The target is a heavy-metal resistance protein, or possibly one domain of it: MKATIFFLYLMCGFCGMAQMDCILGVGGRDNEAIIKVFELTEEQQENLKNWSAEVRVRNDVFKEKAKYLMKQNEESSPEVLIEVSKKYQSYIDSMANNVRLIDKRLLGTFSQAQYDRYLKLCSQLTLRPIYINRSVDEN

The starting binder is a 72-residue minibinder: MSREEKERVMEEIVAALEEFRRSPSREAAVELVRRFRDRLSSPALFVFAAILANGGRGSEAPLRRLRRFILD

Structure prediction before any mutation:
């Protein structure tokens, strides 16, 4: 099974051994798509709104650190840029982890039908689902 | 910069990364940063440098971000 768009972006010769996580991206540009695709209830939409604000506040800290790092290195040599880029990447990774944690929280509110749809979409895209412990009492 | 020129820069970067992965070195990474410095925005340059620092690997999210910065 192949994701055509991922395949085009991944033609740079890595082995494809690490499967990318199936990220919803709560707090990004896709909140409306999340609502529509998973048919979120009004309570879930309120959670999405609040958790989007939470992750944006957390990630604004890292965004500002990244901006400051770039500003302090505008005239830095290529050698220095390679070294400081490691710190830049650590800020990007921290932001991605915060999104993953918030995505997991939203997925924890999904009904069985919603979560099954999520799993199906991840499978179609060849992405690794975020697995959660679910209650079997699905009223 | 025109859309065609942006796409050409991206093609050159993809090719350069493919070659770099075959024989990574600090000297090659430095030369690649120098070569593309004036053709990339600051955020794109930092992402590119981070990819090089990781041996040219990390093609999922970093390459997607780099492409966005170049084509945006």
């Amino acid at each position: 099974m192949k994701a055509t768009i991922f395949f085009l972006y991944l033609m740079c010769g890595f082995c494809g051994m690490a499967q990318m996580d199936c990220i919803l991206g709560v707090g990004g540009r896709d909140n409306e798509a999340i609502i529509k695709v998973f048919e979120l209830t009004e309570e879930q939409q309120e959670n999405l709104k609040n958790w989007s604000a939470e992750v944006r506040v957390r990630n604004d800290v890292f965004k500002e650190k990244a901006k400051y790092l770039m500003k302090q290195n505008e005239e830095s040599s290529p050698e220095v840029l390679i070294e400081v880029s490691k710190k830049y990447q650590s800020y990007i990774d921290s932001m991605a982890n915060n999104v993953r944690l918030i995505d997991k929280r939203l997925l924890g509110t999904f009904s069985q039908a919603q979560y099954d749809r999520y799993l199906k979409l991840c499978s179609q895209l060849t992405l690794r689902p975020i697995y959660i412990n679910r209650s079997v009492d699905e009223n | 910069m025109s859309r065609e020129e942006k796409e050409r820069v991206m093609e050159e970067i993809v090719a350069a990364l493919e070659e770099f992965r075959r024989s990574p070195s600090r000297e090659a990474a430095v030369e690649l940063v120098r070569r593309f410095r004036d053709r990339l925005s600051s955020p794109a340059l930092f992402v590119f440098a981070a990819i090089l620092a990781n041996g040219g690997r990390g093609s999922e999210a970093p390459l997607r971000r780099l492409r966005r910065f170049i084509l945006d």

The site is a mostly helical stretch of the target from L69 to I92, broken by a loop at E74 to S77, with M20 nearby. The binder meets it mainly through helices 2 and 3, with some help from helix 4. All structures and binding effects here are computed, and none is an experimental finding.

We begin with R64->I and F69->Q in helix 4, where the old residues graze target M20 and Y88, respectively. In a word, the prediction is neutral. The binder repositions and neither new residue keeps a steady contact, so those glancing touches probably matter little.

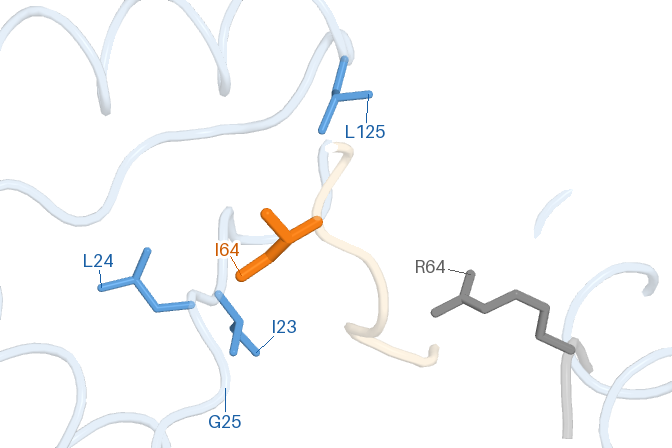
R64->I near target I23, L24, G25 and L125, with the old binder laid onto the new pose; close-ups show old side chains in gray, new ones in orange and target residues in blue. Each close-up shows one of several predicted models, with close polar atoms joined by dashes; the text counts only contacts that most of the models share.

E60->P replaces a glutamate lying against target M20. The modelled association is on par with the starting design. Proline reaches M17 as well as M20, while binder F46 slips off target V84, perhaps an even trade.

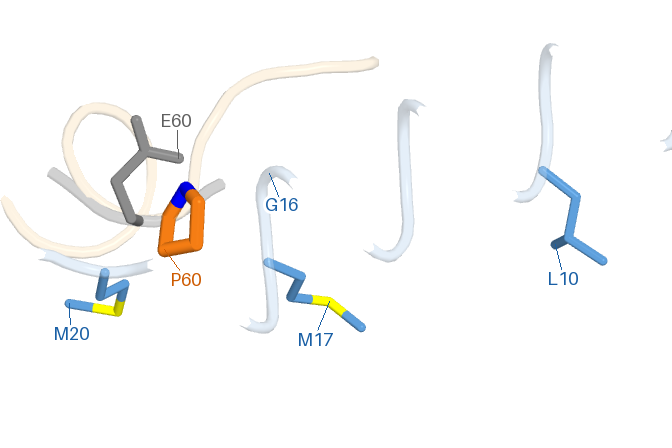
E60->P with target M17 and M20.

V33->F enlarges a helix 2 residue that rests on target P78 and I82. My read of the prediction is a large loss in affinity. No reliable binding arrangement emerges, probably because the ring cannot fit where valine sits.

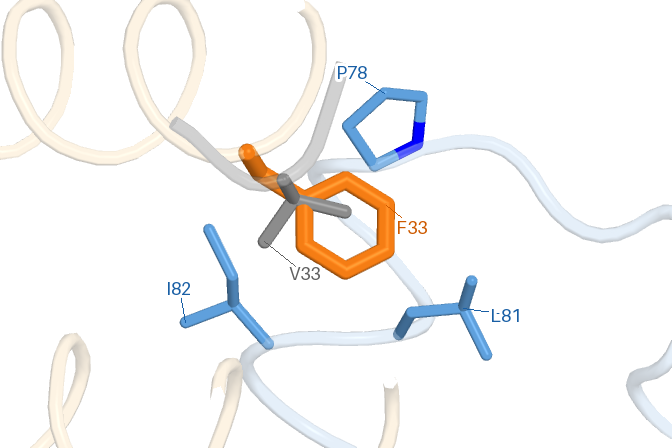
V33->F with target P78, L81 and I82.

V9->T alters a helix 1 residue with no lasting target contact. I'd sum up the computed effect as neutral. The binder moves, but threonine, similar in shape to valine, also stays out of the interface.

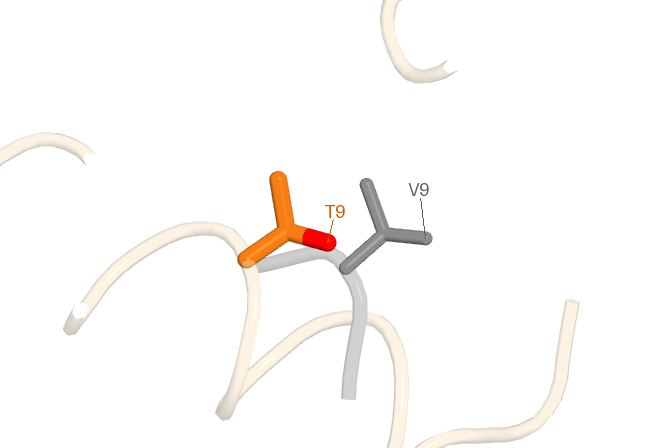
V9->T, with no target residue close enough to draw.

The next variant pairs F46->K with R67->K. In helix 3, F46 nestles among target M70, N73, L81, V84 and Y88, whereas R67 has no regular partner. Predicted association is strongly disfavored, and the model cannot place the binder with confidence. I suspect the charge pushed into a largely hydrophobic patch, though the replacements are not separated.

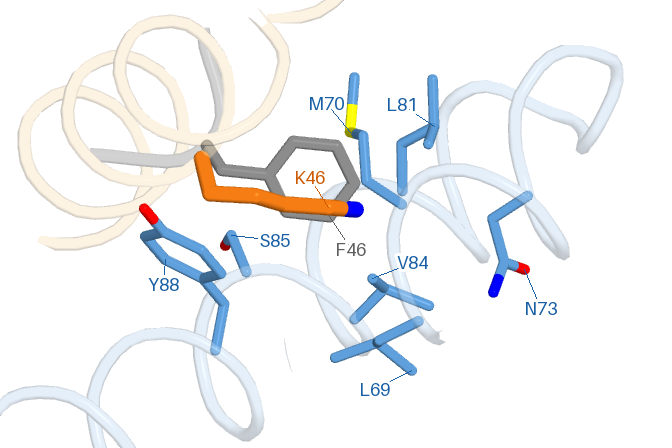
F46->K with target M70, N73, L81, V84 and Y88.

A29->W, V33->D and A49->N come together. A29 brushes target I82, V33 covers P78 and I82, and the A49 backbone hydrogen-bonds to S85. I read the computed result as a severe loss, with no dependable docking. Crowding at either alanine, or a carboxylate against nonpolar side chains, could each be responsible.

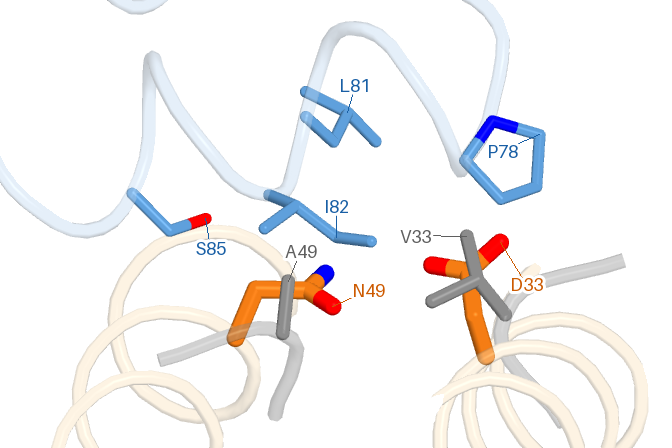
V33->D and A49->N with target P78, L81, I82 and S85.

V30->A trims a side chain touching target E79 and I82. The predicted verdict is better, and this becomes the working design. Alanine keeps only E79, and as the binder resettles, its R34 meets target P78 and its R64 meets M20, although F46 leaves V84. The benefit may come from that reseating more than from alanine itself.

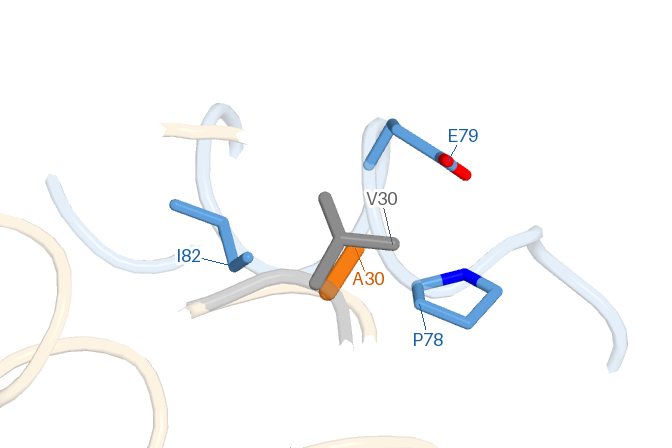
V30->A with target P78, E79 and I82.

A49->S adds a hydroxyl to a residue that now touches target I82 besides bonding to S85 through its backbone. Computed association matches the working design, so the replacement is not kept. Serine preserves both interactions, apparently being small enough to fit.

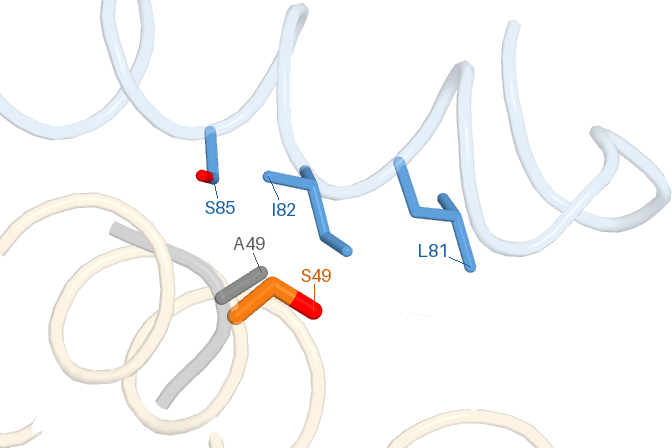
A49->S with target L81, I82 and S85.

A49->S returns alongside P43->E, which replaces a helix 3 proline resting on target M70. Here the model suggests a gain in affinity, and both are carried forward. E43 retains M70, and both lies against and hydrogen-bonds to Y88; S49 keeps its bond to S85 but leaves I82. Since serine alone was neutral, the likely source is glutamate, whose carboxylate suits a tyrosine hydroxyl.

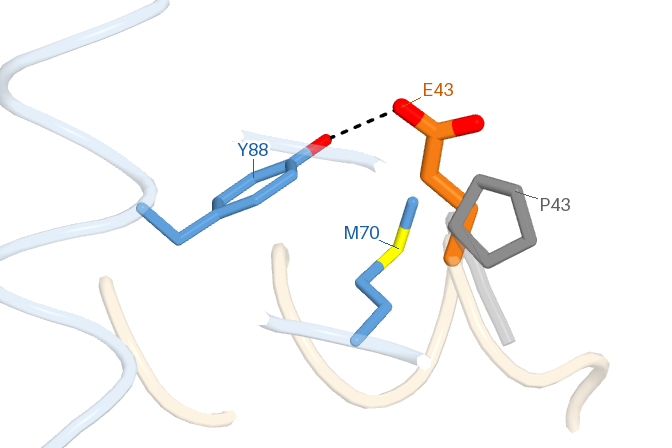
P43->E with target M70 and Y88.

A29->F puts a ring where alanine now sits against target I82. The prediction, briefly, is much worse. Phenylalanine reaches P78, L81 and I82, and binder F46 picks up L69, but the binder's A30, V33 and R34 lose E79, I82 and P78, respectively. Binder R68 also comes near the like-charged target R29. The ring seems to win its contacts by prying its neighbors away.

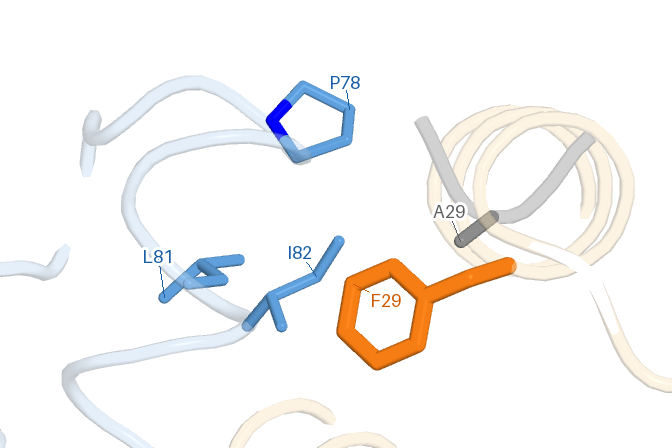
A29->F with target P78, L81 and I82.

Next come A29->V, F46->I and E60->L. A29 touches target I82, F46 occupies the patch between M70 and Y88, and E60 now has no stable partner. The modelled association falls far below the working design, without a credible complex. Valine may crowd I82, or isoleucine may fail to cover what the ring did; this variant cannot tell us which.

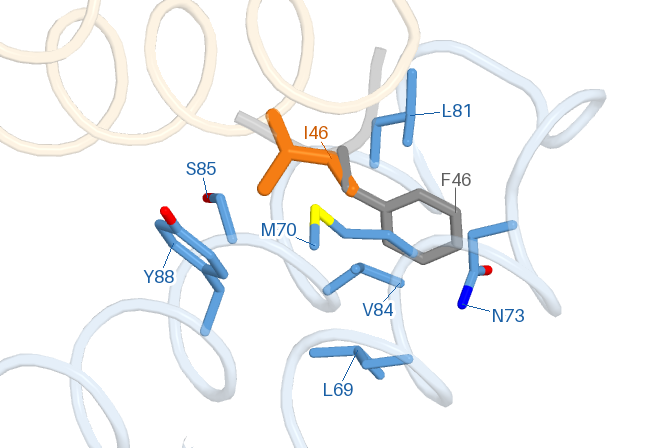
F46->I with target M70, N73, L81, V84 and Y88.

A29->K offers a long, flexible side chain at the same contact with target I82. My read is a predicted loss in affinity, milder than with phenylalanine. Lysine still touches I82, as binder L52 now does, but A30 loses target E79 and E43 loses its hydrogen bond to Y88. Extra bulk again appears to unseat the binder, with flexibility perhaps softening the cost.

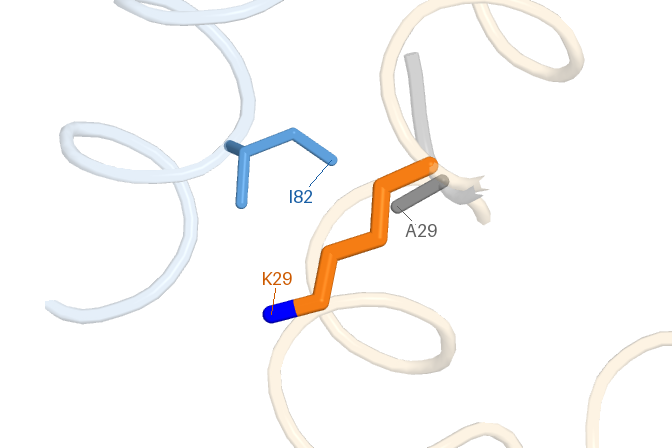
A29->K with target I82.

S49->N and A50->G change adjacent residues whose backbones hydrogen-bond to target S85, against which A50 also lies. The computed outcome is far worse, and the binder has no well-defined placement. Asparagine may be too large for this close approach, while glycine removes a methyl contact and may loosen the helix.

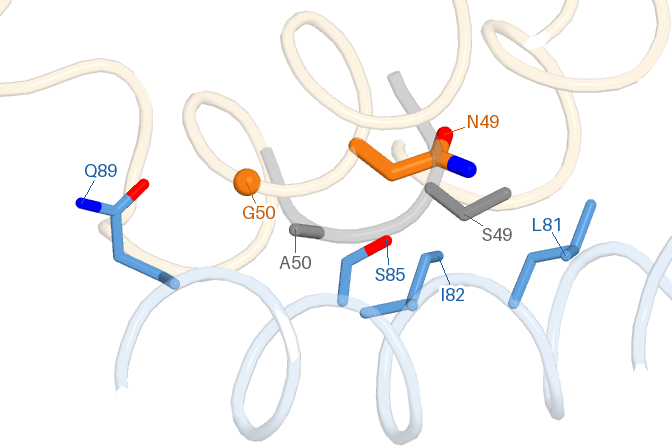
S49->N and A50->G with target L81, I82, S85 and Q89.

Another variant combines A30->V, R34->V and S42->L. A30 touches target E79, R34 lies on P78 and forms a salt bridge with E79, and S42 only skims M70. Predicted association is favored, and all three enter the working design. Both valines contact P78, V30 keeps E79, and L42 lies across M70 and E74, while the salt bridge and the A29 contact with I82 disappear. Broader nonpolar coverage plausibly outweighs those losses, though no single replacement can claim the gain.

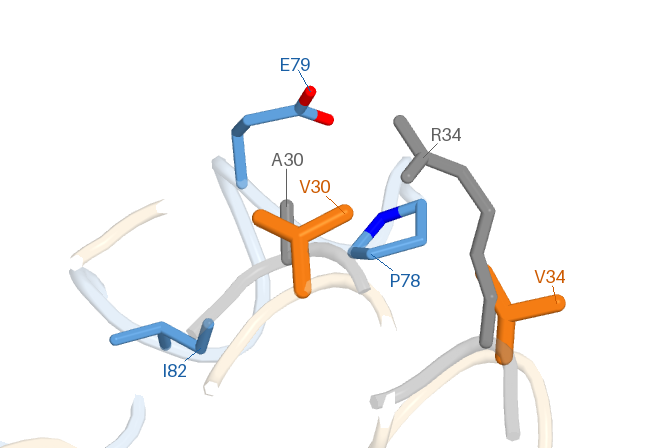
A30->V and R34->V with target P78, E79 and I82.

E60->P is tried in this setting, where the glutamate just grazes target M20. The model indicates no real difference, and it is left out. Proline makes no persistent contact, consistent with a peripheral position.

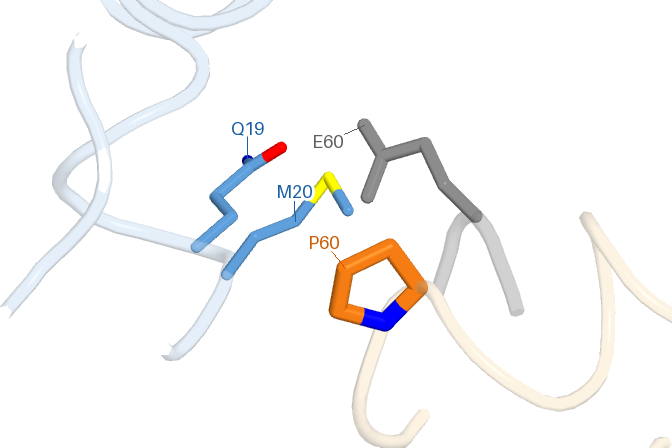
E60->P with target Q19 and M20.

V30->A shortens the valine now lying on target P78 and E79. I'd call the prediction neutral, so valine stays. Alanine keeps E79 and gives up P78. Its earlier advantage evidently depends on context, and the gain from the triple replacement probably belongs to V34, L42 or both.

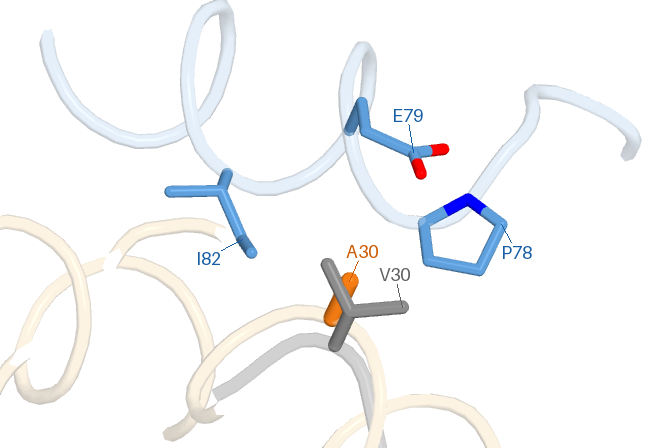
V30->A with target P78, E79 and I82.

F46->P, V47->T and R68->Q arrive together. F46 now contacts target M70, L81, V84, S85 and Y88, V47 leans on Y88, and R68 has no consistent partner. Modelled association is heavily disfavored, and no trustworthy complex forms. Proline would both remove the ring and disturb helix 3, making it my main suspect, although threonine's polarity beside Y88 could contribute.

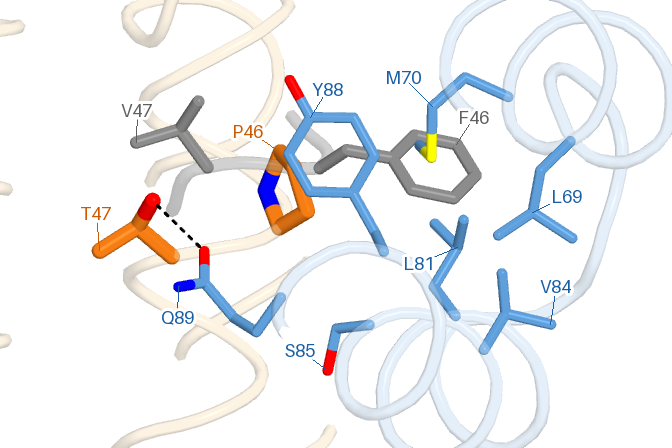
F46->P and V47->T with target M70, L81, V84, S85 and Y88.

The best design overall carries R34->V, S42->L, P43->E and A49->S, with position 30 back at valine. It is predicted to bind far better than the start, through a confidently modelled interface: MSREEKERVMEEIVAALEEFRRSPSREAAVELVVRFRDRLSLEALFVFSAILANGGRGSEAPLRRLRRFILD

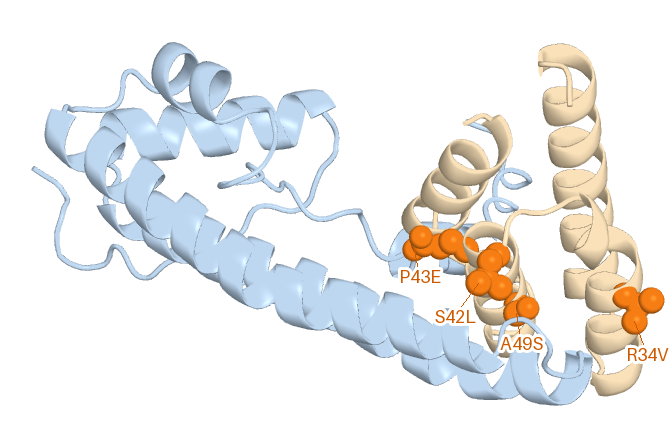
The whole final complex, with the target in pale blue, the binder in pale orange and side chains that differ from the start as orange spheres.

For this target, the predictions favor a closely fitted, largely nonpolar face. On binder helix 3, that means phenylalanine at 46 among target M70, L81, V84 and Y88, flanked by L45 and V47. Every variant that replaces it fares badly, though always with other replacements present. Glutamate at 43 supplies a hydrogen bond to target Y88, and leucine at 42 covers M70 and E74. Small residues, alanine or serine at 49 and alanine at 50, let the backbone approach target S85.

On binder helix 2, the predictions favor compact side chains facing target P78, E79 and I82: alanine at 29, alanine or valine at 30, and valine at 33 and 34. Binder R37 bonds to the backbone of target E74 and S76, and R65 engages Y88 and I92, though neither is varied. Binder positions 9, 60, 64 and 69 tolerate the replacements tried without accompanying core changes. The clearest thing to avoid is bulk at 29 or 33; the combined variants also caution against charge at 33 or 46, asparagine at 49, glycine at 50 and proline at 46.